# Fitting a nanobody to a helical face of a cyclic nucleotide-binding domain

The chemical problem at this site is to cover exposed aliphatic side chains while accommodating the charged ones among them. The target is a cyclic nucleotide-binding domain-containing protein from Oceanospirillales, and the site is a helical face that mixes valines and leucine with arginine and acidic residues, bordered by strands and loops. The structures and the effects of substitutions all come from computation, and none was measured experimentally.

Target sequence: MSDEEDVFLVLRRVLETMAPLKEKDWLEMRPHLRKEAYGKGEVVLEAGQLAGRFWFVAQGLMRNVYTTPDGREFNKSFIDAPGFCGAMTELVHGMPSRFSIQALEPTIALSIPIKWYREACDTNVTFDRLARAQAQYLALKKEDREAELLLDDATTRYQQFQKEYPSLEQRIPAYHIAAYMGITEVALSRLKRKLKSQESGES

Starting nanobody: QVQLAESGGGLVQPGGSLRLSCSASGGTDSILFEGWYRQAPGKQRELVASILVSKRGATNYADSVKGRFTISRDNVEKRVYLEMNNLKPEDTAVYYCNALTVTKNYWGQGTQVTVSS

Predicted starting complex, target first:
């Protein structure tokens, strides 16, 4: 019971950092939230499916992953709690996600109905402001990621991964990092060895 | 188990300034937010300011203190501060340090702030 109250309080505090949130606004949102727990490896949303919901991740770790027709995986992004997660195509256009969402650790989340979210944004300026803040944040992240992929070499992209996700390298297998960078695990190992040599002055 | 320790309270004249400090020890890696609440006699405890424990350090303030109070965090020393400027008699309260995790809400013992001529 106190655990349930604390997870909702975490969401409330995050929202309060994004825009002013009155008690009445919180009370409008609160009944629509659903607490969900996912085990390590559990698929939260499969590519091609509609969830009808999006998520606030309060604790744990998720990945957004693309899978090619031949079965290769590319990690689009990670959600290291706290943070929001979901398919923008479904949220905006009602279209299925092109990526899957999977828990990489035991994860505690709150799911939010897309139908309620759309109506709330249309009828309550507080939720519209919150939606704008999140959309602007995500757009800037996407711009940085695009520039990284187009302009930066693998060494720079690895260093940017470490900066963006400072705790993740110790929490996930190397192949997830390689899939995020779009390189092989062997190539990542070579790159890490080269950087370690340069840091120790062995060049 | 997170333990919180406040300091910096005291007596100050209206228009004066105080700086509260809070240190966190124990299982601090799970802390998502830190903040300050206050409780005046006969009133409920209310949020004064909160800060997200991250590089961004996003903050939030009660309307009654915006522009006068500033919350900040030293991520290295794991200390949170509340700079209180232009203090008013209605700011008189016991101020509590707070740490929020997914599973538990932790409180310090409180420090008295009194704003009086």
């Amino acid at each position: 019971m106190s655990d349930e109250e604390d997870v909702f309080l975490v969401l409330r505090r995050v929202l309060e950092t994004m825009a002013p949130l009155k008690e009445k606004d919180w009370l409008e949102m609160r009944p629509h939230l659903r607490k969900e727990a996912y085990g390590k490896g559990e698929v939260v949303l499969e590519a091609g499916q509609l969830a009808g919901r999006f998520w606030f991740v309060a604790q744990g770790l998720m990945r957004n992953v693309y899978t090619t027709p031949d079965g290769r995986e590319f990690n689009k992004s990670f959600i290291d709690a706290p943070g929001f997660c979901g398919a923008m195509t479904e949220l905006v256009h009602g279209m299925p996600s092109r990526f899957s969402i999977q828990a990489l650790e035991p994860t505690i989340a709150l799911s939010i109905p897309i139908k309620w979210y759309r109506e709330a944004c249309d009828t309550n300026v507080t939720f519209d402001r919150l939606a704008r803040a999140q959309a602007q944040y995500l757009a800037l992240k996407k711009e940085d990621r695009e520039a990284e992929l187009l302009l930066d070499d693998a060494t720079t992209r690895y260093q940017q991964f470490q900066k963006e996700y400072p705790s993740l390298e110790q929490r996930i297998p190397a192949y997830h990092i390689a899939a995020y960078m779009g390189i092989t695990e062997v190539a990542l190992s070579r790159l890490k060895r080269k950087l370690k040599s340069q840091e120790s002055g062995e060049s | 188990q997170v333990q919180l320790a406040e300091s910096g309270g005291g007596l100050v004249q209206p228009g004066g300034s105080l700086r509260l400090s809070c240190s966190a020890s124990g299982g601090t890696d799970s802390i998502l937010f830190e903040g300050w609440y206050r409780q005046a006699p006969g009133k409920q405890r209310e949020l004064v300011a909160s800060i997200l424990v991250s590089k961004r350090g996003a903050t939030n303030y009660a309307d009654s203190v915006k522009g006068r109070f500033t919350i900040s965090r030293d991520n290295v020393e794991k200390r949170v501060y509340l700079e209180m400027n232009n203090l008013k008699p209605e700011d008189t309260a016991v101020y509590y340090c707070n740490a929020l995790t997914v599973t538990k809400n932790y409180w310090g013992q409180g420090t008295q702030v009194t704003v009086s001529s």

Numbering runs sequentially along each chain and follows no antibody scheme. Initially, the nanobody's CDR1 lies over target V10, R13, V14 and T17, while its framework residue Y37 hydrogen-bonds to target R13. CDR3 covers the beginning of the helix and the neighbouring strands. Each step modifies the parent sequence, meaning the best design so far, and is judged against it.

## CDR3 beside target D6

The first step is N105P, at a CDR3 asparagine that only grazes target D6 and L9. The modelled interface deteriorates, and the substitution is dropped. The variant cannot be placed on the target with confidence, so there are no contacts to interpret. Proline may restrict the backbone unfavourably here.

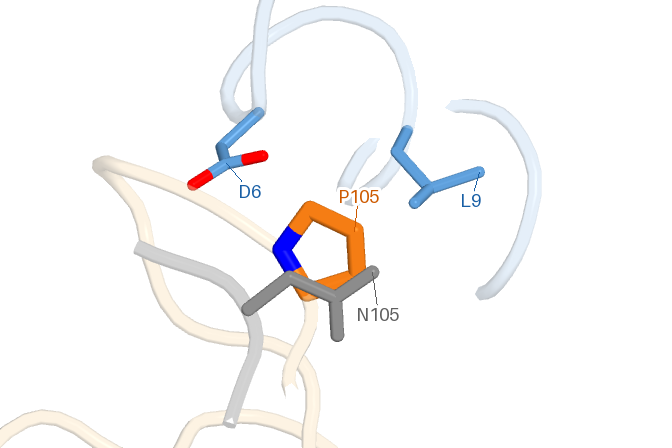
N105P near target D6 and L9, with the old side chain in gray, the new one in orange and target residues in blue. The close-ups each come from a single predicted structure, whose polar contacts are dashed; the description keeps to bonds found in a majority of the models.

Next, T103S is combined with N105D. Both original residues brush target D6, and the asparagine also skims target L9. The pair is predicted to destabilize the complex and is discarded. Again no reliable binding geometry emerges. A new carboxylate near target D6 could be repulsive, though its effect cannot be separated from the serine's.

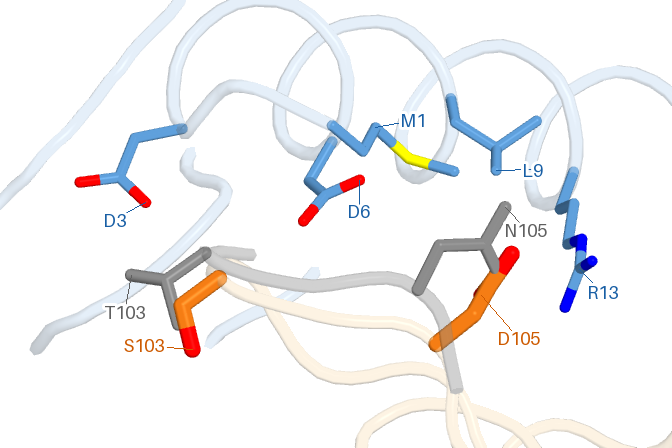
T103S and N105D with target M1, D3, D6, L9 and R13.

K104G removes the side chain of a CDR3 lysine whose backbone hydrogen-bonds to target D6. The modelled interface improves, and glycine enters the parent sequence. The hydrogen bond survives, and nanobody L100 gains contact with target R13. Since this bond needs only the main chain, glycine's conformational freedom may help the loop settle.

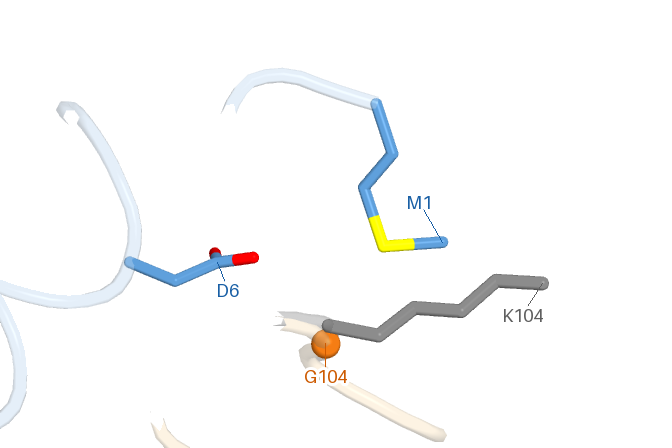
K104G with target M1 and D6.

T103S now comes alone, at a threonine that in this parent rests against target D3. Predicted stability is essentially unchanged, so threonine stays. Serine makes only glancing contact with target D3 and D6, suggesting that the missing methyl group contributes little.

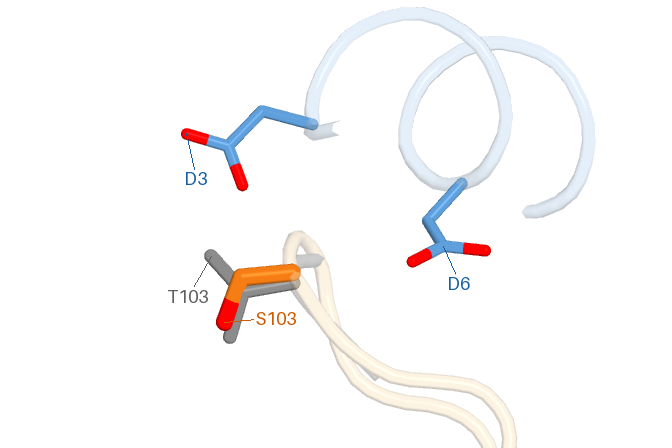
T103S beside target D3 and D6.

## CDR1 and CDR3 along the helix

F33V replaces a CDR1 phenylalanine that spreads across target R13, V14 and T17. This is predicted to stabilize the complex greatly, and it is carried forward. Valine touches only target R13, and nanobody L100 loses its contact with that arginine. However, nanobody L47 now reaches target R13, and nanobody L52 meets target V14 and T17. The ring was probably holding neighbouring side chains away from the helix, despite making contacts of its own.

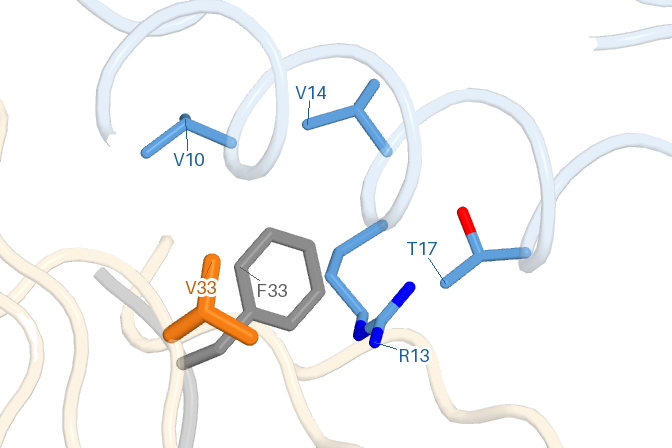
F33V against target V10, R13, V14 and T17.

The following step pairs L32A in CDR1 with T103S, at residues lying against target V10 and D3 respectively. The modelled interface improves, and both substitutions are kept. Each smaller residue retains its partner, so the contacts do not explain the gain. T103S was neutral in an earlier parent, which points toward the alanine without establishing it as the cause.

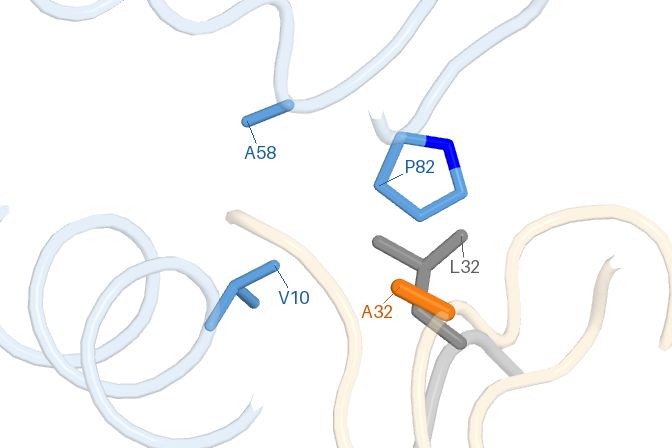
L32A with target V10, A58 and P82.

S103N then puts an amide in place of the serine beside target D3. The modelled interface holds steady, and serine remains. Asparagine touches the same aspartate, consistent with a position that accepts several small polar residues.

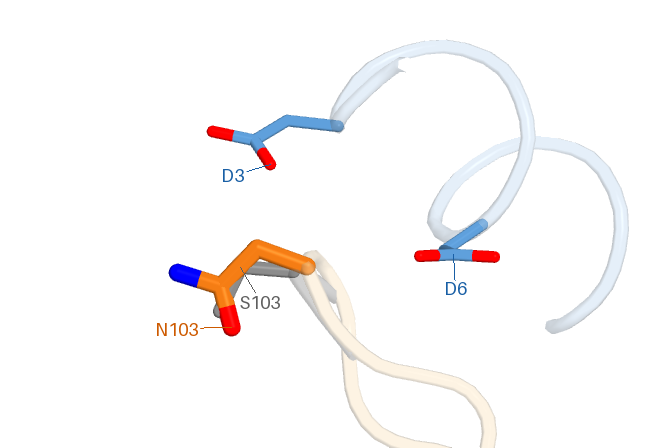
S103N beside target D3 and D6.

## The hydrophobic residues of CDR3

V102Y alters a valine nestled among target V7, A58, Q59 and I108, with a main-chain hydrogen bond to the backbone of target V7. The substitution is predicted to destabilize the complex and is not retained. Tyrosine preserves the bond and most of the packing but loses target A58. In this parent, the ring may fit between helix and strands less snugly than a compact branched side chain.

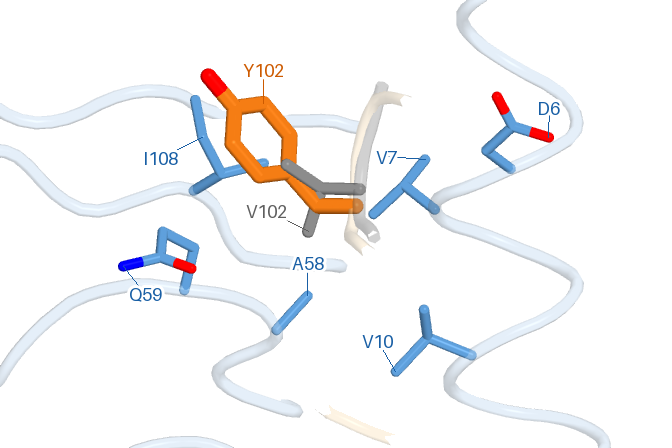
V102Y among target V7, A58, Q59 and I108.

L100W enlarges a leucine that sits on target D6, L9 and V10. Here the modelled interface deteriorates sharply, so leucine stays. Tryptophan lies against target L9 and R13. Nanobody Y37 loses its hydrogen bond to that arginine, nanobody L47 loses contact with it too, and nanobody A32 moves from target V10 to P82. New contacts appear, from nanobody V33 to target V14 and from nanobody R56 to the backbone of target A133, but the indole seems to disrupt more than it adds.

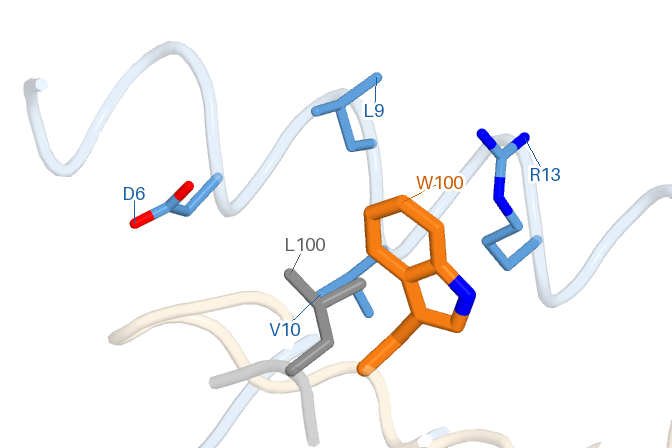
L100W against target D6, L9, V10 and R13.

## Around target P82 and V10

In CDR2, L52V and S54N arrive together. The leucine contacts target V14 and T17, while the serine has no consistent partner. The combination is predicted to stabilize the complex and joins the parent sequence. Valine keeps target V14 and trades T17 for P82, and asparagine hydrogen-bonds to that proline's backbone. Nanobody L47 lets go of target R13. Engaging the target loop through both packing and a polar bond plausibly explains the gain, though neither substitution is tested alone.

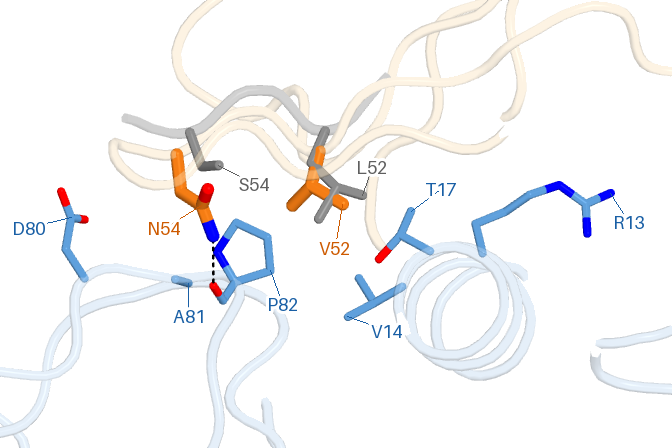
L52V and S54N with target V14, T17, D80, A81 and P82.

A32L restores the CDR1 leucine, alongside L100Q in CDR3. Both outgoing residues cover target V10, and nanobody L100 also covers target L9. The modelled interface deteriorates severely, and neither is kept. The new leucine touches target V10, A81 and P82. Glutamine keeps target V10 and hydrogen-bonds to D6 but leaves L9, while nanobody V102 loses its backbone bond to target V7. A polar amide on a hydrophobic patch, crowding at position 32, or both could be responsible.

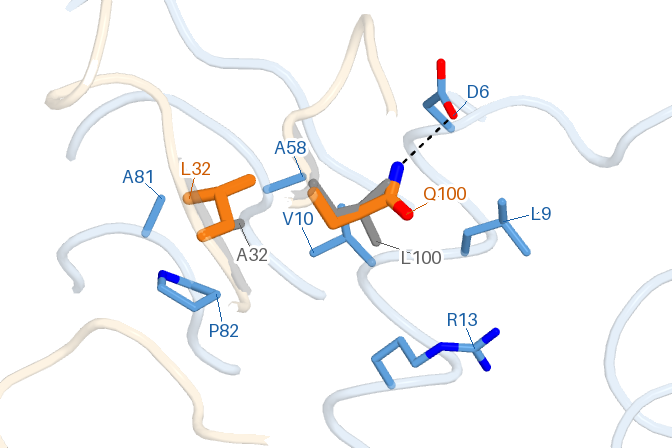
A32L and L100Q with target D6, L9, V10, A81 and P82.

Another step couples S50T in CDR2 with T101Y in CDR3. The serine has no persistent target contact, and the threonine only skims target D6 and V10. There is no appreciable change in predicted stability, and the parent sequence stands. The new threonine grazes target R13, which nanobody L47 contacts again, and tyrosine remains as peripheral as its predecessor. Neither side chain appears to engage enough surface to matter.

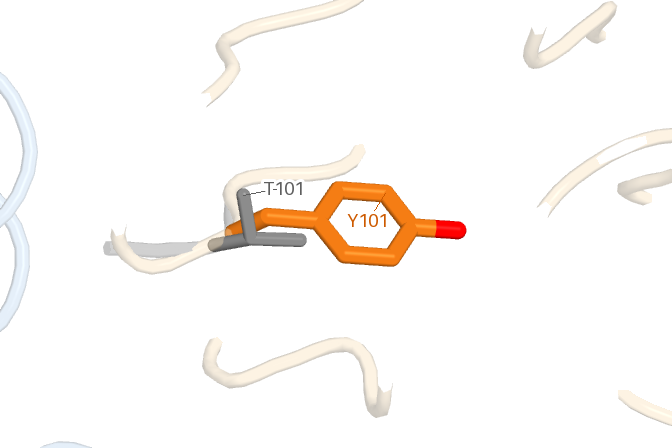
T101Y, with no target residue near enough to be drawn.

## The strand pocket and the interface rim

V102Y recurs in the parent with the altered CDR2, where valine still contacts target V7, A58, Q59 and I108. This time the modelled interface is about as good as before, and valine is retained. Tyrosine again keeps the backbone bond and loses target A58, while nanobody L47 regains target R13. The local contacts do not explain the differing outcomes, so the cost of this ring apparently depends on the surrounding design.

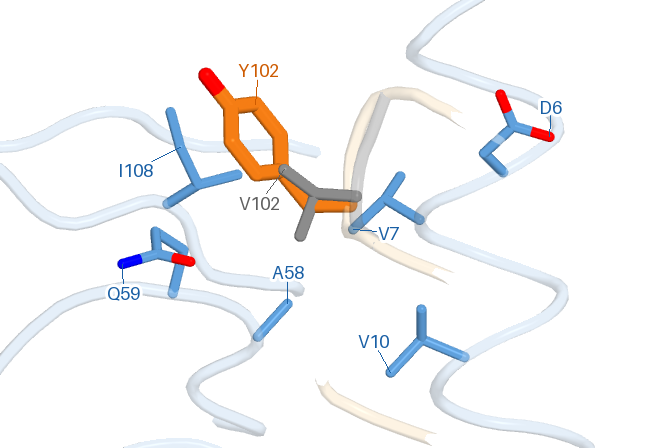
V102Y with target D6, V7, V10, A58, Q59 and I108.

A32G removes the methyl group resting on target V10, while T59I replaces a CDR2 threonine at the fringe of target T17. Together they are predicted to destabilize the complex, and both are dropped. Glycine leaves target V10 and merely brushes P82, and isoleucine gains no firmer contact. Nanobody N54 switches its hydrogen bonding from target P82 to D80 and the A81 backbone. Nanobody K55 stops packing against target E164 and takes over target Y137 from nanobody R56. Losing the methyl may let the loops slip, although the isoleucine could contribute.

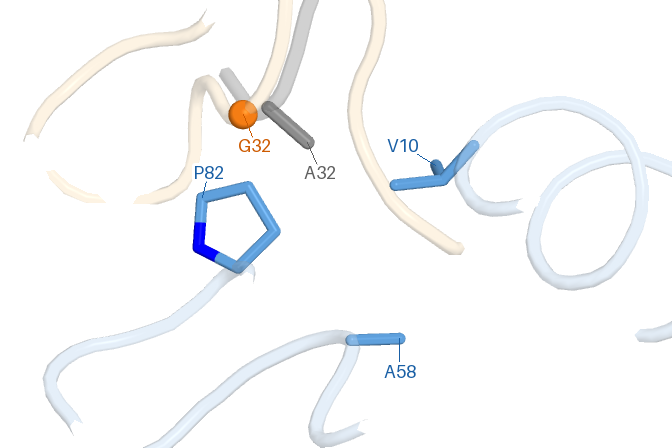
A32G with target V10, A58 and P82.

K55S shortens a CDR2 lysine that lies along target E164 and P166 and forms a salt bridge with the glutamate. The modelled interface neither improves nor deteriorates noticeably, so lysine stays. Serine still touches target E164 and hydrogen-bonds to its backbone, perhaps compensating for the lost ion pair.

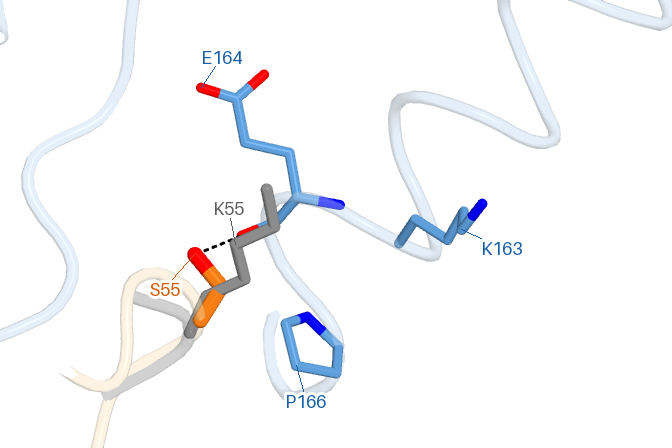
K55S near target K163, E164 and P166.

V102M puts a long, flexible side chain where valine meets target V7, A58, Q59 and I108. It is predicted to destabilize the complex strongly and is rejected. Methionine touches the same residues, but the backbone bond to target V7 disappears. Bulk alone is an unlikely explanation, because tyrosine kept that bond. Fitting methionine into the pocket may instead push the main chain away.

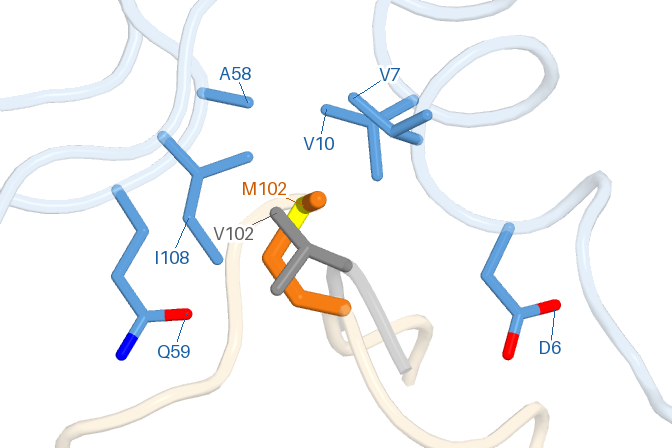
V102M among target V7, A58, Q59 and I108.

## The interface as a whole

The best design carries L32A, F33V, L52V, S54N, T103S and K104G. Its interface is modelled with confidence and improves greatly on the starting one.

Final nanobody: QVQLAESGGGLVQPGGSLRLSCSASGGTDSIAVEGWYRQAPGKQRELVASIVVNKRGATNYADSVKGRFTISRDNVEKRVYLEMNNLKPEDTAVYYCNALTVSGNYWGQGTQVTVSS

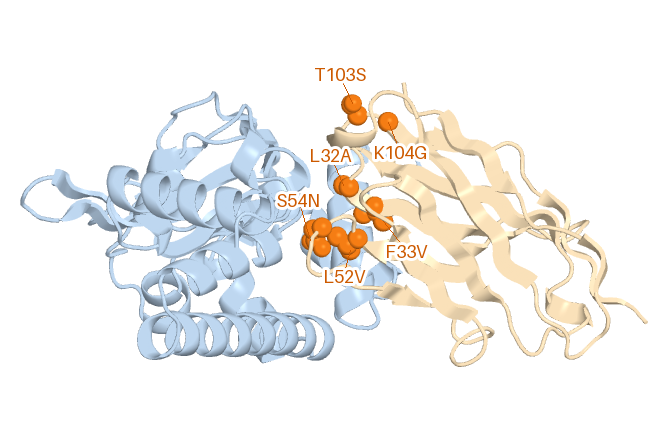
The final complex, with the target in pale blue, the nanobody in pale orange and side chains that differ from the start as orange spheres.

The predictions favor compact hydrophobic side chains against this helix: nanobody A32 on target V10, V33 on target R13, V52 between target V14 and P82, and L100 over target L9 and V10. Nanobody V102 suits the adjoining pocket while keeping its backbone bond to target V7. Hydrogen bonds frame this packing, from nanobody Y37 to target R13, from N54 to the backbone of target P82, and from the G104 backbone to target D6.

Nanobody positions 50, 55, 101 and 103 appear tolerant of the alternatives tried. The models disfavor phenylalanine at 33, tryptophan at 100, methionine at 102 and proline at 105, and tyrosine at 102 is neutral at best. Paired substitutions also cast doubt on glycine or leucine at 32, glutamine at 100 and aspartate at 105. Overall, the predictions favor side chains that cover the target's valines while leaving room for neighbouring residues and the main chain to make their own contacts.